# Reading the interface between a minibinder and a bacterial NUDIX hydrolase

The target is a bacterial NUDIX hydrolase, from a family of enzymes that typically cleave nucleoside diphosphates linked to other groups. Its binding site combines a hydrophobic patch, where strands meet a helix, with a neighboring surface rich in charged and aromatic side chains.

Target sequence: MAAGEPEVVAAGGILIRPGPAGPEVLVVHRPRYDDWSFPKGKQDPGETPEQTARREVGEETGITATLGPYLGVVRYRDHCDQPKVVHYWQMAPGPEPPVAPDDEVDRLLWCAPEAAARLLTYPHDRALLGRLEGHR

The binder is a 73-residue miniprotein with two helices and an acidic, proline-rich tail.

Starting sequence: SEENRIIRARIRRIRIGLLELDGALRRNMPAGSELRAQLIAIVLALLEAARALHRAVPNDDADDGDDQPPPPQ

Structure prediction before any mutation:
Amino acid sequence: MAAGEPEVVAAGGILIRPGPAGPEVLVVHRPRYDDWSFPKGKQDPGETPEQTARREVGEETGITATLGPYLGVVRYRDHCDQPKVVHYWQMAPGPEPPVAPDDEVDRLLWCAPEAAARLLTYPHDRALLGRLEGHR
Amino acid sequence: SEENRIIRARIRRIRIGLLELDGALRRNMPAGSELRAQLIAIVLALLEAARALHRAVPNDDADDGDDQPPPPQ
Repeated sequence: MAAGEPEVVAAGGILIRPGPAGPEVLVVHRPRYDDWSFPKGKQDPGETPEQTARREVGEETGITATLGPYLGVVRYRDHCDQPKVVHYWQMAPGPEPPVAPDDEVDRLLWCAPEAAARLLTYPHDRALLGRLEGHR
Repeated sequence: SEENRIIRARIRRIRIGLLELDGALRRNMPAGSELRAQLIAIVLALLEAARALHRAVPNDDADDGDDQPPPPQ
């Protein structure tokens, strides 16, 4: 980025758990955009991207998660033409059941990765599924 | 428009139902069963078609805030 335009930093996670029929990932629905994605949000001042990922996953899902492998970044420009970089981690969820937060997220679903690939709205989120480790 | 919102909501209910059916097939039919594999393949194809259907209905009520951009073609 040659123009010196600052990127908005965000972070999130792909929660993956063993299920009775194989691994499951957690996807969230946002009614504001009518989209399905992974939990993520903008970095607060003074945070590392790891801290942002843990906080945002906790805030959006009610689940305390342990960070696993780093999955890399996704970059895009939002509808306000703001460049963003989003850092993602694979995460192991704690025992909490998912809680539907009030306005931003109204549904949280555990599903097989193949089904998630067909529910996720954005190609870059679908591509993150290919980066998951150790769940085959 | 309100019609588009209603149609998208109905498509969304179908997509969630298909996801739940996928889970139920995986949980309740024997692993390695050819029938289970065939039914899951059908449900995944229906999920793919339902995603295309949902994408085809305009979302004129979407907020332009920090949403992700549409994917390239």

All structures and changes in binding described here come from computational prediction, with no laboratory measurement behind them. Each variant makes one substitution in the template, meaning the best design so far, and is compared with that template.

## Helix 1 and the target's strands

The first variant changes R to T at position 12, in the binder's first helix. The arginine rests against the target's H29 and forms a salt bridge with its D34. Predicted affinity is far higher, and this variant becomes the template.

T12 only grazes the target's D34 and W36. Elsewhere, binder R51 gains a hydrogen bond to the backbone of target L120, while binder R26 leaves target A21 and binder L44 loses a backbone hydrogen bond to target R118. A smaller side chain may let the helices settle more comfortably, outweighing the lost salt bridge.

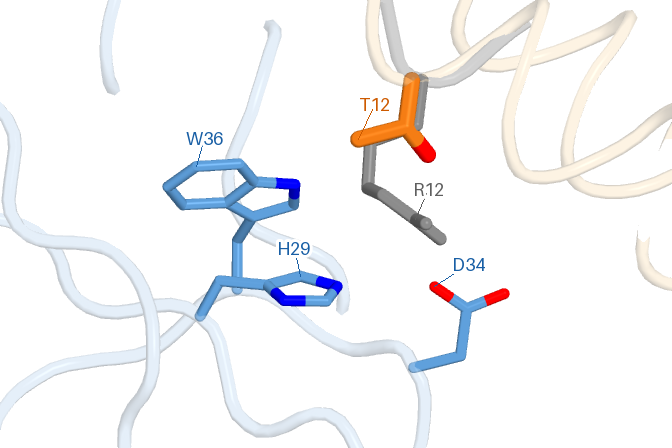
R to T at position 12, with the old side chain in gray, the new one in orange, and target H29, D34 and W36 in blue. The close-ups each come from a single predicted structure, whose polar contacts are dashed; the text goes by what most predictions agree on, which may be fewer bonds.

One turn along the helix comes I to N at position 16. The isoleucine nestles against the target's W36, R107 and L109. This substitution leaves predicted affinity far lower, so the template keeps I16.

The variant has no reliable modelled position on the target, so its contacts cannot be read. Asparagine is close to isoleucine in size, but its amide needs hydrogen-bond partners that this largely nonpolar patch probably cannot supply.

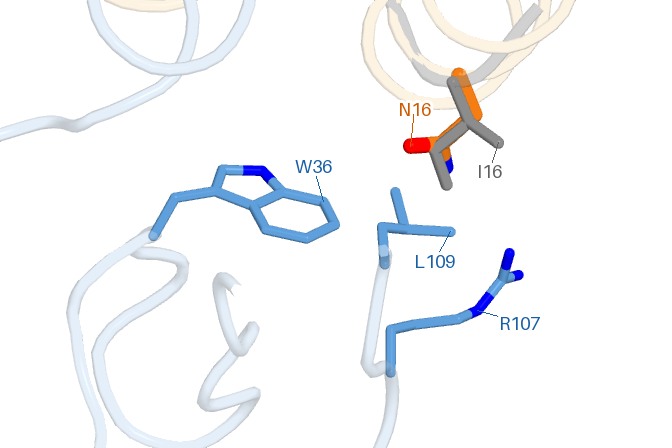
I to N at position 16, laid onto the template's pose beside target W36, R107 and L109.

## The acidic tail and the hydrophobic patch

In the tail, binder D63 lies against the target's R32 and makes a salt bridge with it. With D to W at position 63, predicted affinity is about the same, and the template is unchanged.

The tryptophan merely brushes target H79, and binder P70 loses its contact with target R77. The salt bridge seems dispensable, perhaps because water competes well for exposed charges.

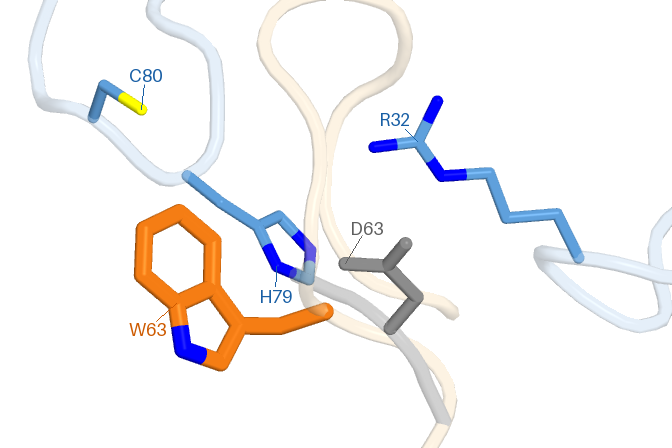
D to W at position 63, with target R32, H79 and C80.

Back on helix 1, the next substitution is I to V at position 16, again altering the residue that meets target W36, R107 and L109. Predicted affinity holds roughly steady, and valine is not carried forward.

V16 still reaches the target's W36 and L109, though not R107, and binder Q68 and P70 lose their contacts with target H79 and R77. Set beside asparagine, valine suggests that nonpolar character matters more here than the full length of isoleucine.

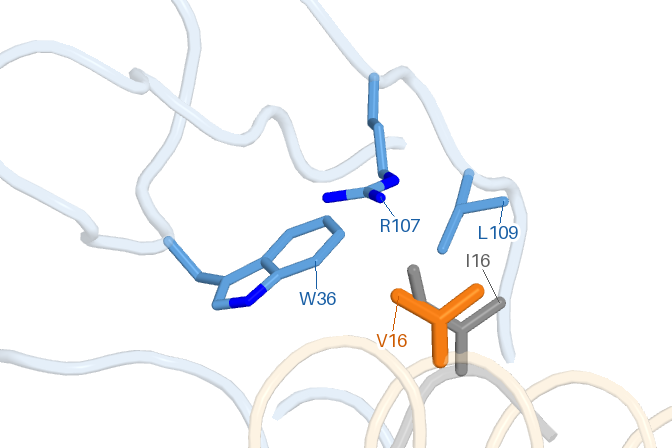
I to V at position 16, with target W36, R107 and L109.

## Around the target's helix

From helix 2, binder R51 hydrogen-bonds to the backbone of target A117 and L120 and lies against the target's R118 and R126, close to the latter's positive charge. Changing R to D at position 51 gives a far lower predicted affinity, so arginine stays.

No dependable complex emerges. An acid might look attractive beside the target's arginines, but aspartate is short and cannot donate hydrogen bonds to backbone carbonyls. Losing those bonds is a likely cause.

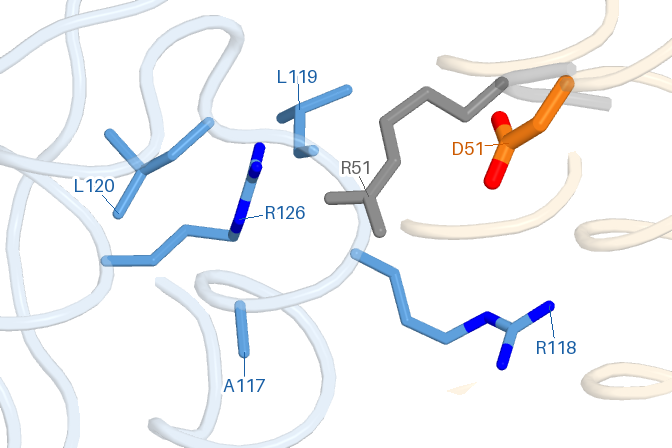
R to D at position 51, with target A117, R118, L119, L120 and R126.

The same arginine, with its bonds to the target's backbone, is next replaced by an aromatic residue: R to W at position 51. Predicted affinity is again far lower, and the variant is set aside.

Its placement is also uncertain. Tryptophan offers ample surface and a ring NH, yet lacks arginine's flexible reach and charged tip. Together, the two variants suggest that this position depends on presenting hydrogen-bond donors in a particular geometry.

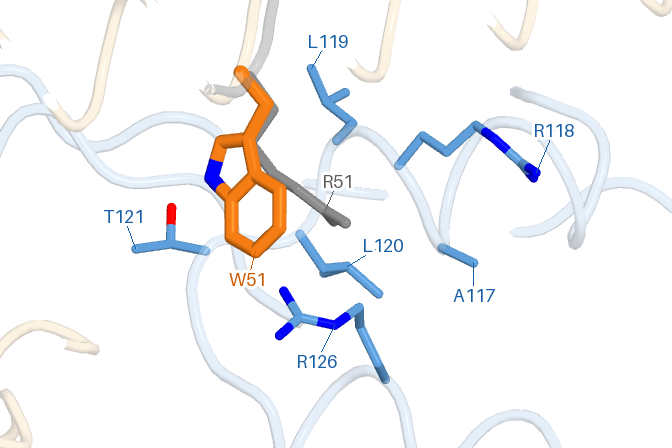
R to W at position 51, with target A117 through T121 and R126.

Near the end of helix 1, binder R26 touches target A112 and forms a salt bridge with target E114. The variant with R to F at position 26 has much lower predicted affinity, and the template retains R26.

The prediction does not settle on a trustworthy arrangement. Phenylalanine cannot pair with the glutamate, and its rigid ring may also fit poorly. This one substitution cannot separate charge from shape.

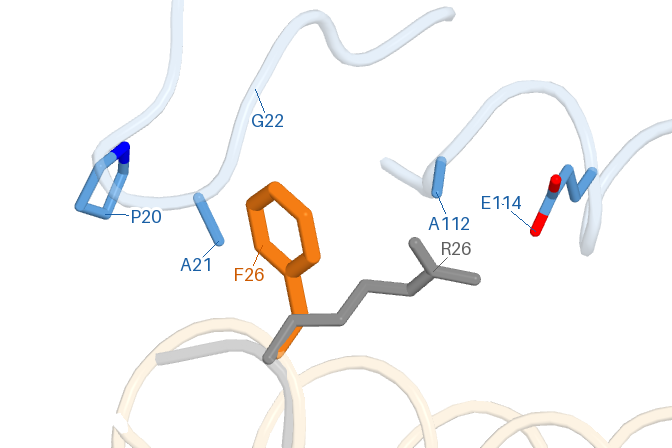
R to F at position 26, laid onto the template's pose beside target P20, A21, G22, A112 and E114.

On helix 2, L to Y at position 44 replaces a leucine that sits against the target's E114, A115 and R118. Predicted affinity falls far below the template's, so leucine is kept.

The binder can no longer be placed with confidence. Where one helix lies against another, there may be too little room for a long ring with a polar hydroxyl.

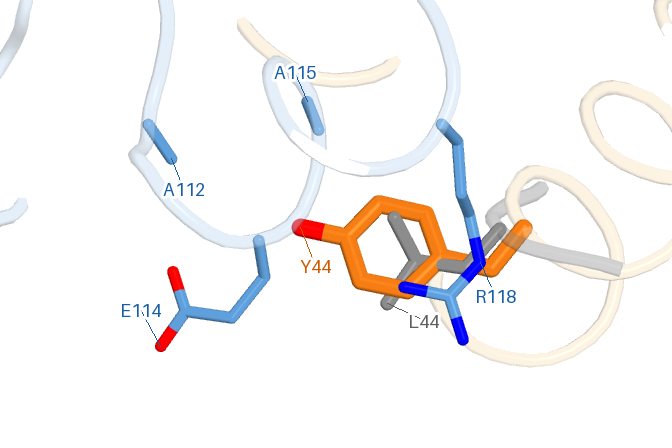
L to Y at position 44, with target A112, E114, A115 and R118.

## The edges of the interface

Binder L25, in helix 1, makes no consistent contact with the target. After L to I at position 25, predicted affinity is essentially unchanged, and the template stays as it is.

Isoleucine likewise finds no lasting partner on the target. A neutral outcome is reasonable for an exchange of similar side chains outside the contact surface.

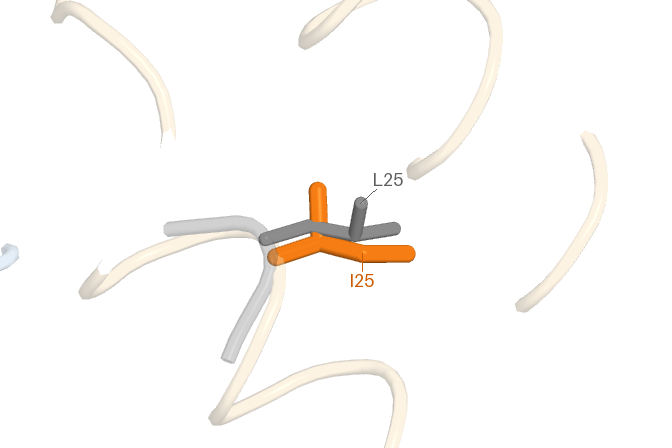
L to I at position 25, with no target residue near enough to draw.

The next variant has N to H at position 59, in the loop after helix 2. In the template, this asparagine only skims the target's Y33 and D34. Predicted affinity comes out far lower, and N59 remains.

There is no reliable bound structure to inspect, and such light contacts do not explain so large a loss. One possibility is that asparagine supports a turn that directs the tail.

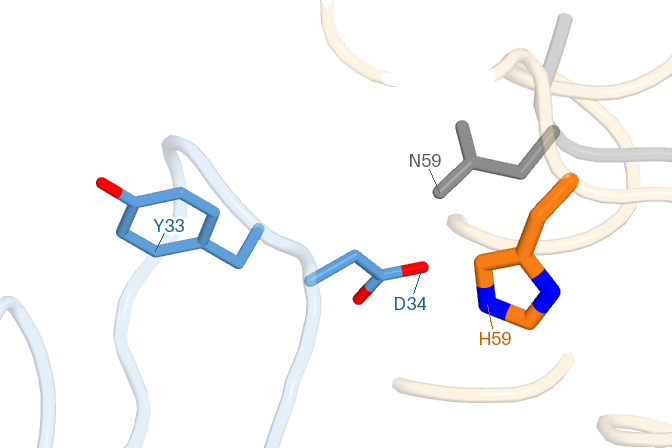
N to H at position 59, with target Y33 and D34.

## Along helix 2

Binder L47 rests on the small side chain of target A115. Substituting L to Y at position 47 makes predicted affinity much lower, so the template keeps its leucine.

The modelled complex is too uncertain to give new contacts. As at position 44, a turn away, the likely difficulty is fitting a large aromatic group into a close seam between helices.

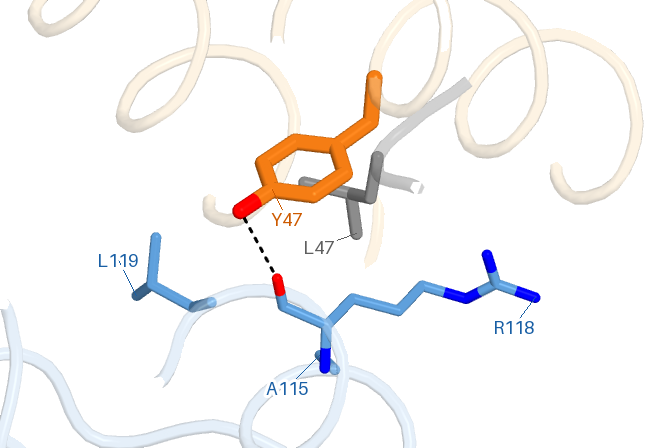
L to Y at position 47, with target A115, R118 and L119.

Farther along, R to A at position 55 removes an arginine that has no persistent contact with the target. Predicted affinity is higher, and A55 joins T12 in the template.

The alanine has no regular target partner either. In the tail, binder D67 gains a hydrogen bond to target Y76, while binder P70 leaves target R77. Local contacts do not explain the gain. Alanine may stabilize the helix, or removing a positive charge may ease the approach to an arginine-rich surface.

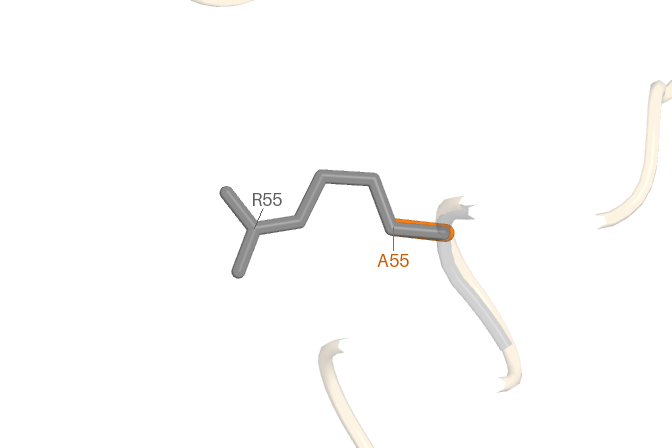
R to A at position 55, with no target residue within drawing distance.

## The middle of helix 1

Binder L19 fits against the target's C111, A115 and L119. With L to F at position 19, predicted affinity is far lower, and the substitution is not adopted.

The ring lies instead on the target's L109, W110 and C111. Binder I16 loses target L109, and binder R51 loses both its bond to the backbone of target A117 and its packing against target R118. New hydrogen bonds from binder L44 and R51 to that same R118 apparently do not compensate. The extra bulk probably shifts both helices.

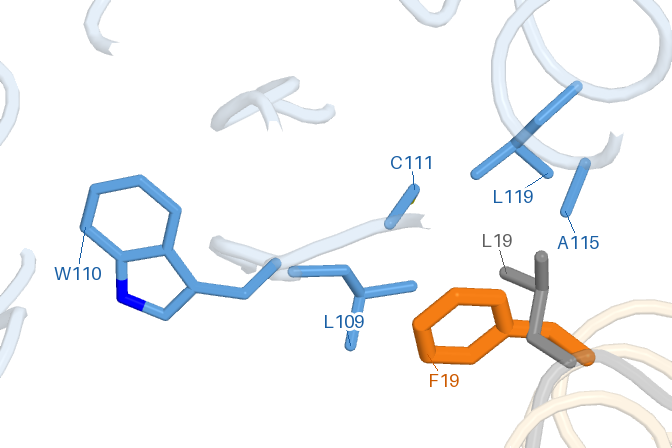
L to F at position 19, with target L109, W110, C111, A115 and L119.

A turn earlier, binder R15 leans on target L119 and hydrogen-bonds to its backbone. The substitution R to Q at position 15 yields a far higher predicted affinity, and the template now carries T12, Q15 and A55.

Glutamine stays against target L119 and makes a hydrogen bond to target W36. Binder T12 now packs against target H29, and binder H54 against target D34, although binder D67 loses its bond to target Y76. A shorter, neutral side chain seems to suit the rim of the hydrophobic patch, pairing with the tryptophan while letting neighbors draw closer.

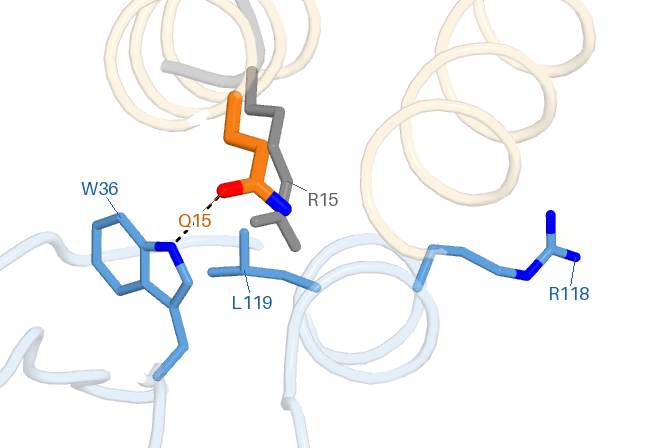
R to Q at position 15, with target W36, R118 and L119.

## The tail against the target's loops

Binder Q68 lies against the target's Y33 and H79, hydrogen-bonding to the backbone of the former and, through its own backbone, to the latter. Changing Q to R at position 68 leaves predicted affinity about level, so Q68 is retained.

Arginine touches both residues, reaches target Y122 and preserves the backbone-to-backbone bond with target H79. The added packing may offset the hydrogen bonds it gives up.

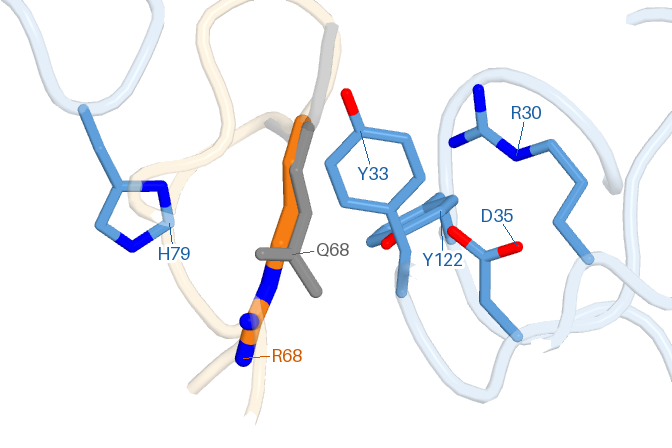
Q to R at position 68, with target R30, Y33, D35, H79 and Y122.

Nearby, D to S at position 64 replaces an aspartate in glancing contact with target C80. There is no appreciable change in predicted affinity, and the template keeps D64.

Serine meets the same cysteine just as lightly, which suggests that this particular negative charge contributes little.

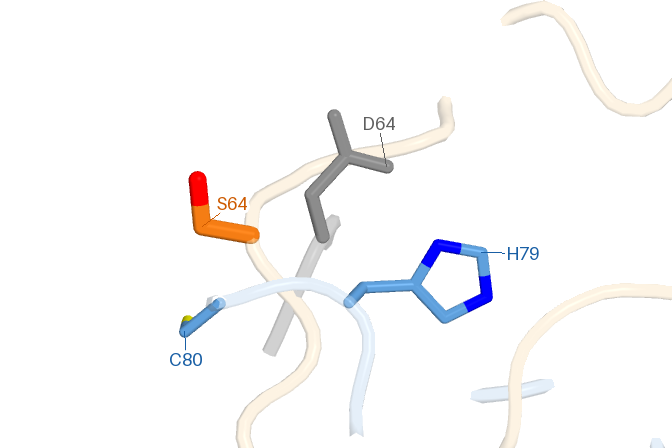
D to S at position 64, with target H79 and C80.

## Helix 1 on the hydrophobic patch

A substitution can behave differently once its neighbors change. Here L to F at position 19 is made in the template containing Q15, where the leucine touches target L109, C111, A115 and L119. Predicted affinity is lower, and leucine stays.

The ring again moves to target L109, W110 and C111, and binder I16 again loses target L109. Binder T12 gains a hydrogen bond to target D34, but binder D63 parts from target R32. The penalty is smaller than before, yet in both settings phenylalanine gives up target A115 and L119, suggesting that leucine's shape better spans strand and helix.

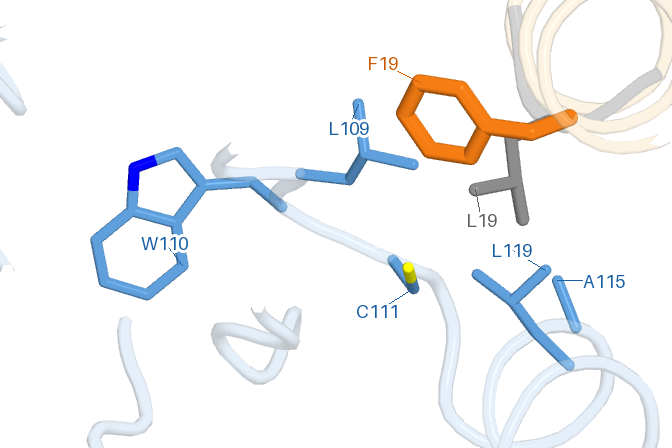
L to F at position 19, beside target L109, W110, C111, A115 and L119.

## The whole interface

The best design combines R to T at position 12, R to Q at position 15 and R to A at position 55. Its predicted affinity is far higher than that of the starting design, and its interface is modelled with confidence.

Final sequence: SEENRIIRARITRIQIGLLELDGALRRNMPAGSELRAQLIAIVLALLEAARALHAAVPNDDADDGDDQPPPPQ

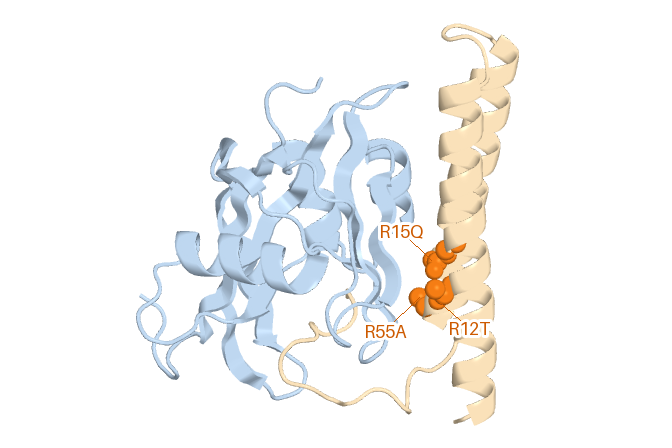
The final complex, with the target in pale blue, the binder in pale orange, and side chains that differ from the start as orange spheres.

The predictions favor an aliphatic core at binder positions 16, 19, 44 and 47, covering the target's surface from W36 and L109 to A115, R118 and L119. Isoleucine or valine serves at 16, with leucine preferred at the others. Around that core, they favor binder R51 for reaching the target's backbone, R26 for pairing with target E114, and N59 where the tail begins. Smaller, neutral residues are preferred to arginine at the other tested helical arginine sites: threonine at 12, glutamine at 15 and alanine at 55.

In the modelled tail, binder D66 and D67 pair with the target's basic residues, though no variant tests them, while positions 63, 64 and 68 tolerate the substitutions tried. The changes to avoid, by these predictions, are a polar amide at 16, aromatic bulk at 19, 44 or 47, histidine at 59, and loss of arginine at 26 or 51.